Minibinder substitutions against a Fusarium oxysporum DUF6546 protein

The target is the DUF6546 domain-containing protein from Fusarium oxysporum.

Target sequence: MNLGSPNTELLDHISQASDHLEHIAVSYAISARDFFDHCKKVEVEFKELKTLVLTYHFDGTSDHALLITAAEAAKRMPALEMLEIWRCEISRLGVAFSEREAHIFGYKKLDPGKGRITWTSSGNHRLPACVRNAWKNVLTGGQSRTLEVKEHHLPQDLRMKLTKTFPHLMLKEQILRDVSRKQALIFNM

Starting binder sequence: EEKEFYSKGGFYITLKEIITAANQAKKLLKKYGKAKTLTIFINKKQILVQVFDDYFILKRKERN

Folding the sequences together gives this model.
């Protein structure tokens, strides 16, 4: 079944507004992979984009490939200050442990040529050199490129849920306002 | 009647629900002209689309 077609309309609307958008948070309506692939295909530049928060899902491929793709996309977002790509699979019967893991990747620009990436994971909490190198290459404007790397462990739980993952997000206030956040987290329990 | 897709975020979603979210996003982005912020959140219970303080919420029927 091809899920790309249903997401194309939303991606087109976002792309048509790209010149002015400074803050985008899209959770569960599209995947980060689809967002980045669409932006590359139609060659959209988000000239004013400062914060970007997207979800992704387990698709049998490496999270690391997505994080490298995100780094390539970030090179075309000159105003980008923060990016967060996170996965919180809502469990259902028959879903493997690896599909239930929660992962949060964060990027924050600190200064010209200086940035920080953070990987917070209930599974493997290490970022390989290829991901670190890709994100180091996003940094420009300084004499050298300095990338801080922070890796954190979330306790692994058979029921990693939105309520246990969402508080760890850097950009949680952009995703949901306080009242809506409590309601959404309760309903997902 | 409605065709469902597995979102791989752990819930099923229909084409109609995705189109609803897209149409509301388009409507709100046009309303503000030079919108700076877009938030879309879909979970088992609701669809939220928000630009500035203006938002659309639709309660959805839970599927597993």
């Amino acid at each position: 079944m091809n899920l790309g077609s249903p997401n194309t309309e939303l991606l087109d609307h976002i792309s048509q507004a790209s010149d002015h958008l400074e803050h985008i948070a899209v959770s569960y309506a599209i995947s980060a992979r689809d967002f980045f692939d669409h932006c590359k295909k139609v060659e959209v530049e988000f000239k004013e984009l400062k914060t970007l928060v997207l979800t992704y899902h387990f698709d049998g491929t490496s999270d690391h490939a997505l994080l490298i793709t995100a780094a390539e996309a970030a090179k075309r977002m000159p105003a980008l200050e923060m990016l967060e790509i996170w996965r919180c699979e809502i469990s259902r019967l028959g879903v493997a442990f690896s599909e239930r893991e929660a992962h949060i990747f964060g990027y924050k620009k600190l200064d010209p040529g200086k940035g920080r990436i953070t990987w917070t994971s209930s599974g493997n909490h290490r970022l390989p050199a290829c991901v670190r190198n890709a994100w180091k290459n996003v940094l420009t404007g300084g004499q050298s490129r300095t990338l801080e790397v922070k890796e954190h462990h979330l306790p692994q739980d058979l029921r990693m849920k939105l309520t246990k993952t969402f508080p760890h997000l850097m950009l949680k206030e952009q995703i949901l306002r306080d009242v809506s956040r409590k309601q959404a987290l309760i309903f997902n329990m | 009647e409605e065709k469902e897709f597995y979102s791989k975020g752990g819930f099923y979603i229909t084409l109609k629900e995705i189109i609803t979210a897209a149409n509301q996003a388009k409507k709100l982005l046009k309303k503000y002209g030079k919108a700076k912020t877009l938030t879309i959140f879909i979970n088992k219970k609701q669809i939220l689309v928000q630009v500035f303080d203006d938002y659309f919420i639709l309660k959805r029927k839970e599927r597993n």

Structures and outcomes here are computed rather than measured, with every effect resting on how a predicted interface is rated.

1. K26→T/L29→P is predicted to loosen the binder's hold relative to the reference, the best design so far and here the starting sequence. In the binder's helix, K26 rests against target H13 and L29 against target A17. The mutant cannot be placed reliably on the target. Proline may break the helix, though its effect cannot be separated from that of T26. Neither substitution is kept.

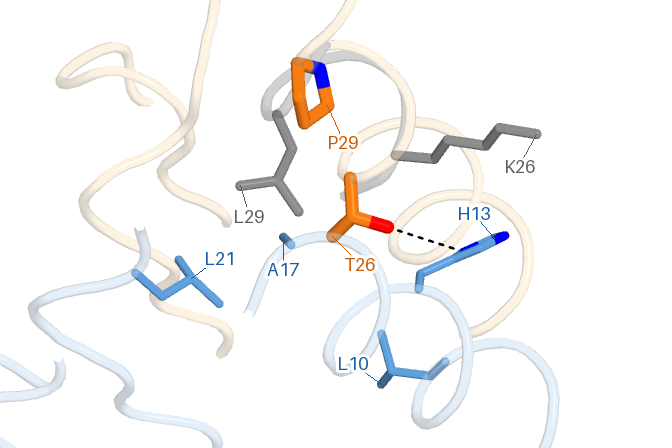
K26→T/L29→P beside target H13 and A17, with old side chains in gray, new ones in orange and target residues in blue. Only one of the repeated predictions is pictured each time, with dashes for its possible hydrogen bonds; some don't hold up in repeat predictions, and the text doesn't count them.

2. K8→S/G9→E/I18→A, if tested, is expected to come out level with the reference. In the binder's early loop, S8 replaces packing against target H57 with a backbone hydrogen bond, while E9 gives up a backbone bond to target I90 and leans on target Y28. Helix residue A18 still meets target P6. The binder shifts and picks up contacts with target S91 and S180, so gains may offset losses. The reference stands.

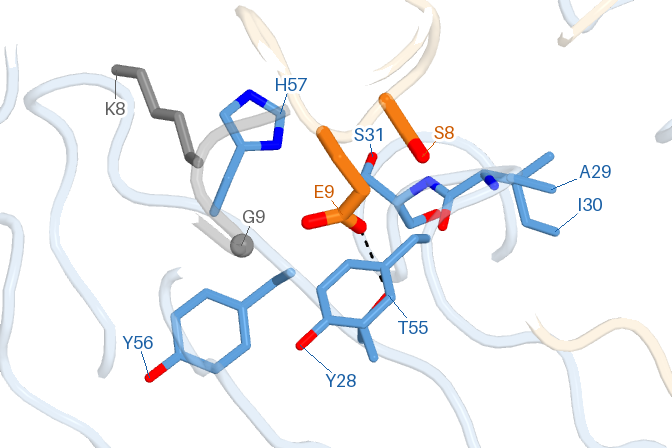
K8→S/G9→E near target Y28 and H57, with the old binder laid onto the new pose.

3. K8→G, the model suggests, leaves affinity far higher than before. The lysine lay against target H57, whereas glycine only grazes target Y28, H57, C88 and E89. Elsewhere, binder S7 gains packing with target Y28, and binder F41 with target A184. Removing a long side chain and freeing the backbone probably lets the loop settle better. This mutant becomes the reference.

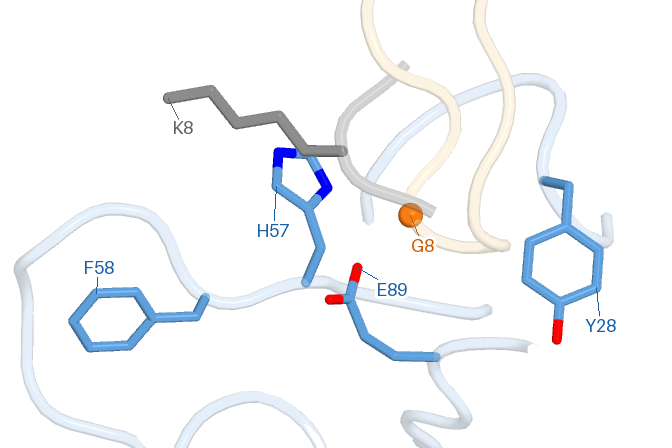
K8→G with target Y28, H57, F58 and E89.

4. Given Y6→R/L38→H, the binder is predicted to bind far worse. Loop residue Y6 lay against target H57, E89 and R92, while L38, in the first strand, touched target I14 and paired its backbone with target H23 and A25. No dependable pose emerges for the mutant. Charge repulsion near target R92 and a polar ring in a hydrophobic site are both possible causes. Both substitutions are dropped.

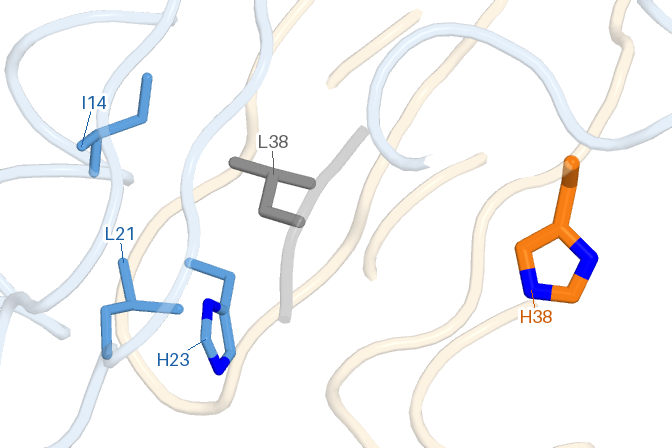
L38→H near target I14, L21 and H23, with the mutant laid onto the earlier design's pose.

5. With I19→L/A25→L applied, modelled binding is enhanced. Both sit in the binder's helix. Position 19 only brushes target E9 before and after, but L25 reaches target H13, where alanine merely skimmed target L10. Binder L29 also gains H13, while binder I40 loses L10. Fuller packing between the helices may explain the gain, although neither substitution is isolated. Both carry forward.

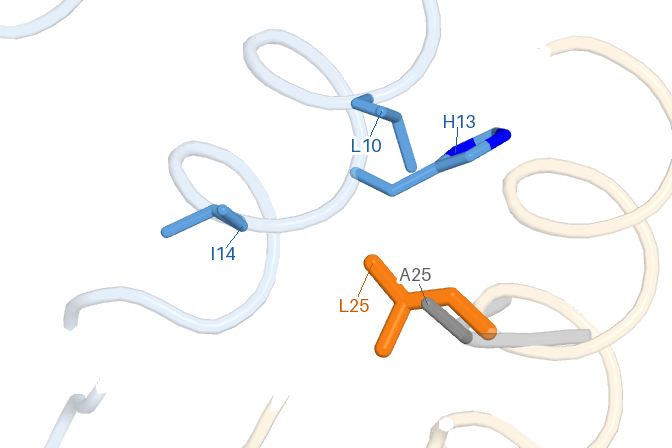
A25→L with target L10, H13 and I14.

6. With S7→Y/L25→A/F52→D in place, the binder is expected to bind better. Loop residue S7 touched target Y28; tyrosine extends across target Y28, A29, I30 and S31 and hydrogen-bonds to target N7. Restoring A25 gives up its contact with target H13, and binder I40 regains target L10. Loop position 52 keeps its backbone bond to target R177. The tyrosine's contacts are suggestive, but the gain belongs to the whole set, which becomes the reference.

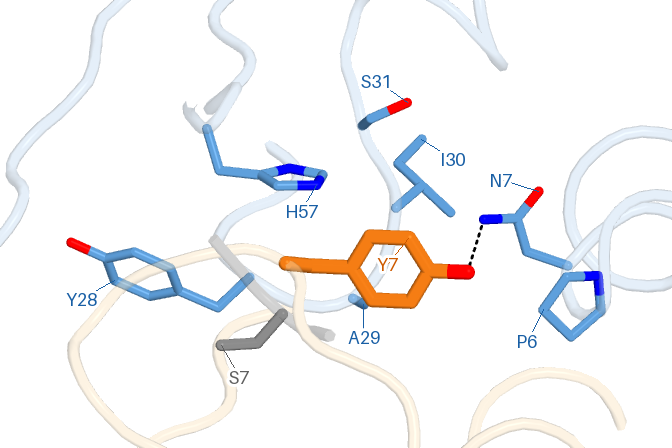
S7→Y alongside target N7, Y28, A29, I30 and S31.

7. Y6→G/I18→G/Q46→E leaves the computed hold looser than the reference's. G6 abandons the tyrosine's packing and hydrogen bonds with target H57 and E89. G18 trades packing against target P6 and N7 for a backbone bond to N7, and binder Y7 loses its own bond there. In the second strand, E46 reaches target F187. The glycines plausibly remove useful surface, and one may destabilize the helix. The mutant is set aside.

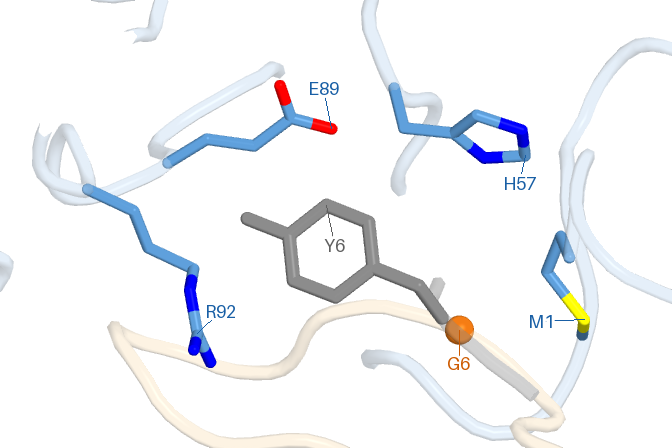
Y6→G near target H57, E89 and R92.

8. G8→T/G9→V/K34→Q is expected to fall behind the reference in a test. The loop glycines made only light contact. Now T8 presses on target Y28 and V9 on target R159, M160 and K161, while Q34 keeps the lysine's contact with target H20. The binder moves, separating its F5 from target P6 and its Y6 from target H57. Branched side chains may distort the loop, though Q34 could contribute. None is retained.

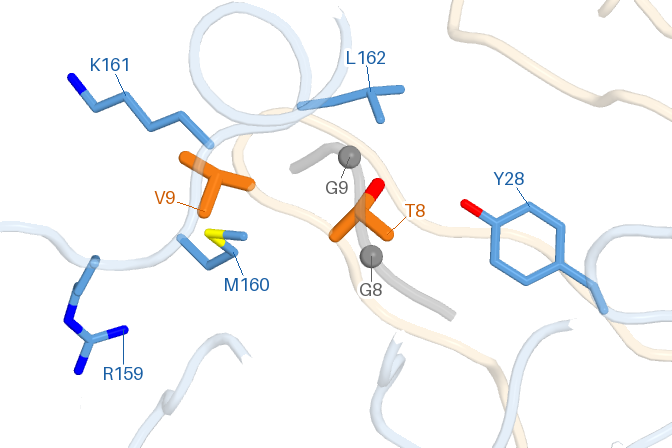
G8→T/G9→V near target Y28, R159, M160 and K161, with the old binder laid onto the new pose.

9. V51→E lowers affinity, according to the model. This second-strand valine lightly touched target R177, and glutamate finds no stable partner despite the nearby positive charge. Binder T37 and Q50 lose R177 and binder Y55 loses target V179, although binder T39 gains target I175. Valine, which favors strands, may help position these neighbors, and it stays.

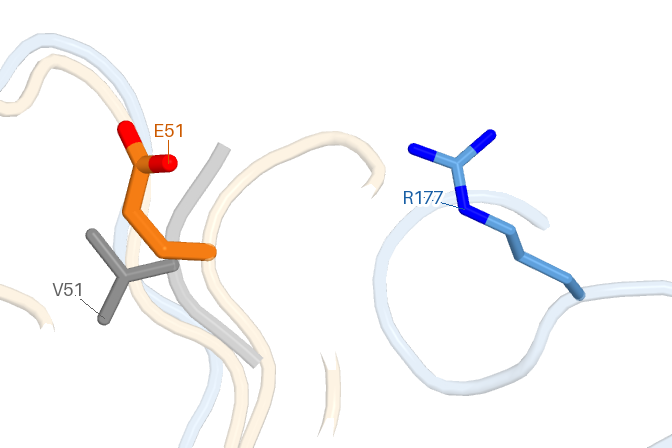
V51→E beside target R177.

10. Given L48→T, the binder is expected to bind less well. Leucine and threonine alike make only glancing contact with target S180 from the second strand, so the contacts do not explain the decline. The reference keeps L48.

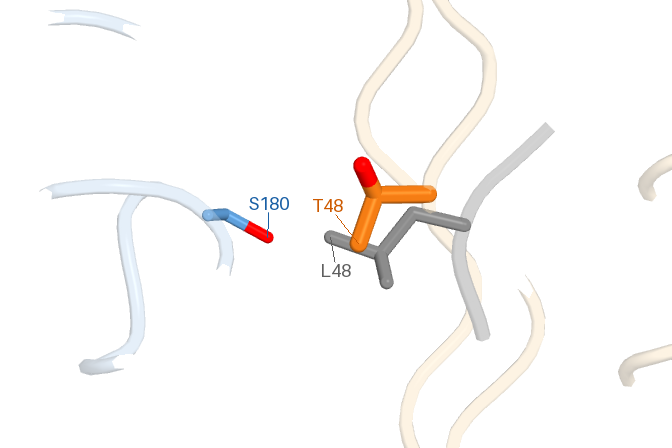
L48→T beside target S180.

11. With K34→Q/F41→Q applied, predicted binding is reduced. Loop position 34 again keeps target H20. In the first strand, F41 nestled among target S27, Y28, I175, L176 and A184, whereas glutamine scarcely reaches I175. The pose shifts, and binder Y6 loses its hydrogen bonds to target H57 and E89. Vacating a largely hydrophobic pocket is a likely cause, though F41→Q is not tested alone. The reference is unchanged.

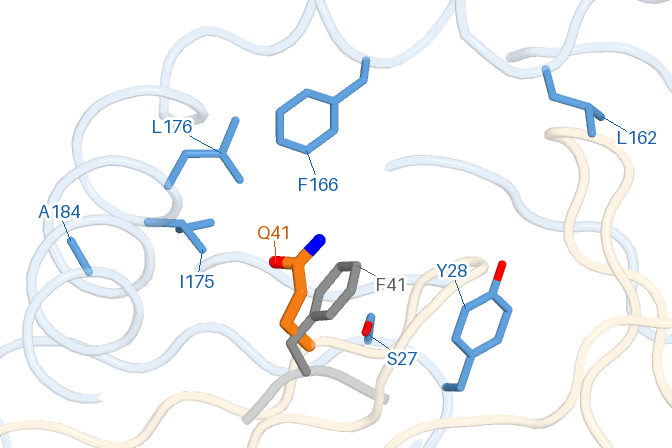
F41→Q among target S27, Y28, I175, L176 and A184.

12. With A22→I in place, the binder is modelled as binding far worse. The helix alanine sat against target E9 and L10; isoleucine meets target P6, N7 and L10, and the binder is displaced. Its F5 loses target P6, its Y7 loses target S31, and its Y6 loses the backbone bond to target H57. The site appears too tight for a bulky, branched residue, and A22 is retained.

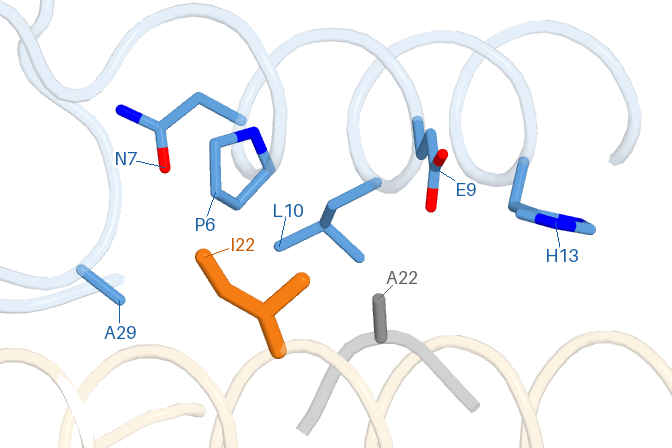
A22→I near target P6, N7, E9 and L10.

13. Q46→R/D52→E/I57→V leaves the predicted hold about as it was. R46 loses the glutamine's faint contacts with target S180 and Q183, while V57, in the third strand, just reaches Q183. E52 makes the same backbone bond to target R177 as aspartate and phenylalanine did. These side chains seem peripheral to the interface, and the substitutions are not adopted.

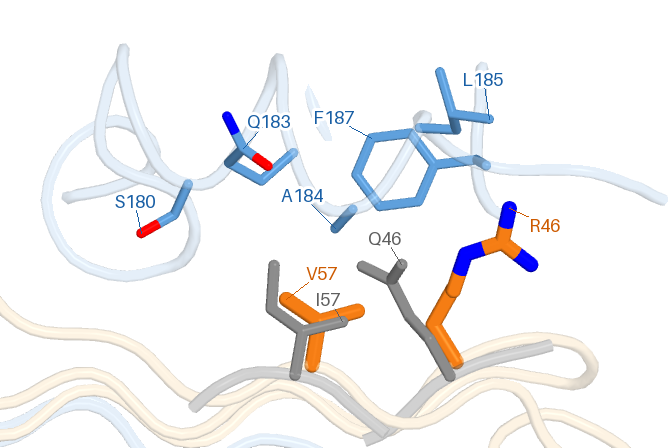
Q46→R/I57→V near target S180, Q183 and F187.

14. L29→I/A35→M, if tested, is predicted to finish far behind the reference. Helix residue I29 keeps target A17 but loses target H13, and loop residue M35 settles on target L21, which alanine hardly touched. Binder Y6 and F11 lose contacts, while binder G8 and T39 gain some. Isoleucine may fit the helix poorly, or methionine may crowd the loop, but the contacts do not clearly account for so large a drop. Both are discarded.

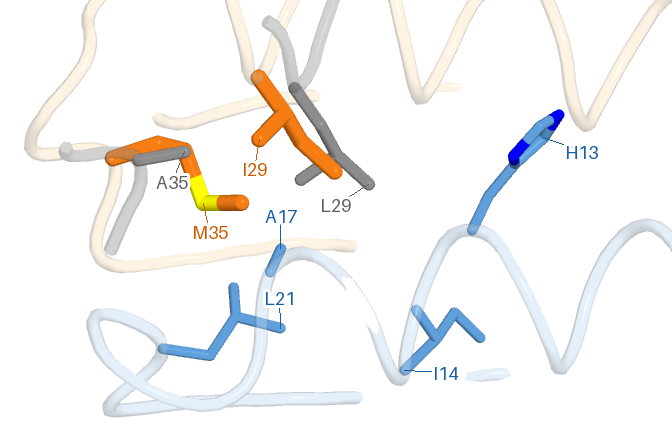
L29→I/A35→M with target H13, I14, A17 and L21.

15. L19→A/L38→Y/I40→V, the model suggests, leaves affinity lower than before. A19 remains marginal at target E9, and both strand positions keep their backbone bonds. Y38 adds target L21 and V26 to its contact with I14, but the shorter V40 no longer packs against target L10 or V26. Binder Y7 also loses its bond to target N7. The added ring apparently does not make up for these losses, and may itself crowd the site. The reference stands.

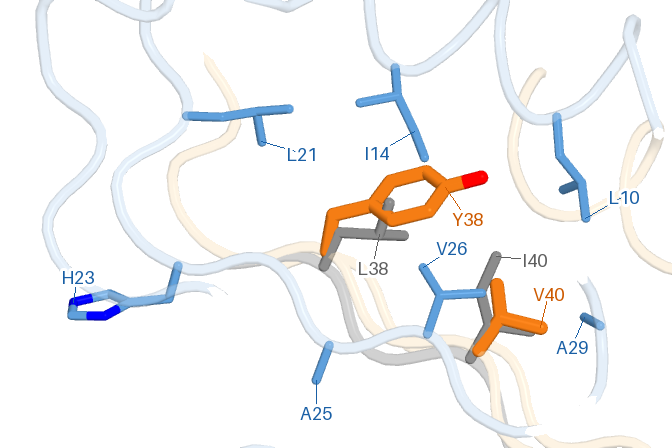
L38→Y/I40→V with target L10, I14, L21 and V26.

16. Given I42→S, the binder is expected to bind about the same. Serine preserves the first strand's backbone bond to target S27 and exchanges packing against target A29 for contact with target Y28, including a hydrogen bond to its backbone. Binder Y6 loses its packing with target H57 and its bond to target E89, and binder F11 leaves Y28. The new bond may compensate, or those contacts may matter little. I42 stays.

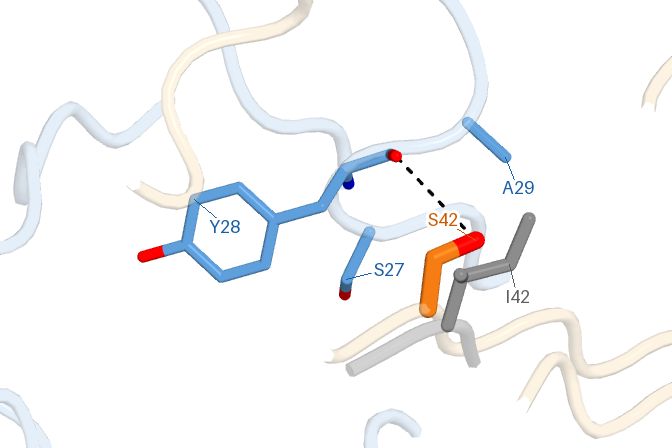
I42→S beside target S27, Y28 and A29.

17. With I40→R applied, computed binding is sharply reduced. Arginine keeps the backbone bonds to target A25 and S27, still touches target V26 and adds a bond to the backbone of target Y28, but it loses target L10. Next door, binder F41 loses Y28 and binder I42 loses its backbone bond to S27. A long, charged side chain in this hydrophobic site probably pries the end of the strand away. The substitution is rejected.

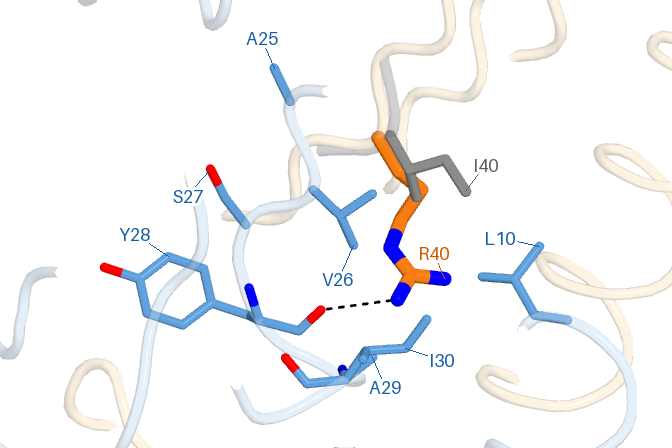
I40→R among target L10, A25, V26, S27 and Y28.

The best design overall is mutant 6, which is predicted to bind far better than the start and differs from it by S7→Y/K8→G/I19→L/F52→D.

Final binder sequence: EEKEFYYGGGFYITLKEILTAANQAKKLLKKYGKAKTLTIFINKKQILVQVDDDYFILKRKERN

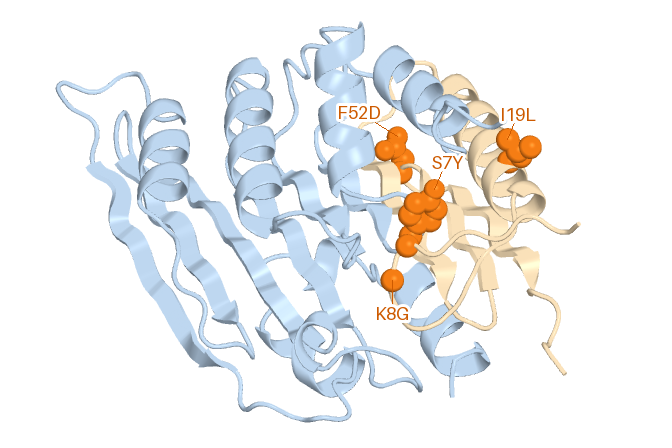
The whole final complex, with the target in pale blue, the binder in pale orange and side chains that differ from the start as orange spheres.

The predictions favor a binder whose residues 36 to 42 pair, backbone to backbone, with target E22 to S27. Hydrophobic side chains support that pairing: binder L38 against target I14, binder I40 against target L10 and V26, and the ring of binder F41 among target Y28, I175, L176 and A184. Position 42 tolerates serine. On the binder's helix, the preferred arrangement is a small alanine at 22, facing target E9 and L10, and leucine at 29, facing target H13 and A17.

In the binder's early loop, glycine at 8 gives the clearest predicted gain. The best design surrounds it with G9 and tyrosines at 6 and 7, which cover target H57 and E89 and target Y28 to S31 respectively, though evidence for these comes from combined substitutions. Binder L48 and V51 are worth keeping despite their light contact.

The predictions argue against bulk at binder position 22, arginine at 40, threonine at 48 and glutamate at 51. Less certainly, they also disfavor proline in the helix, branched residues at 8 and 9, and polar replacements at 38 and 41.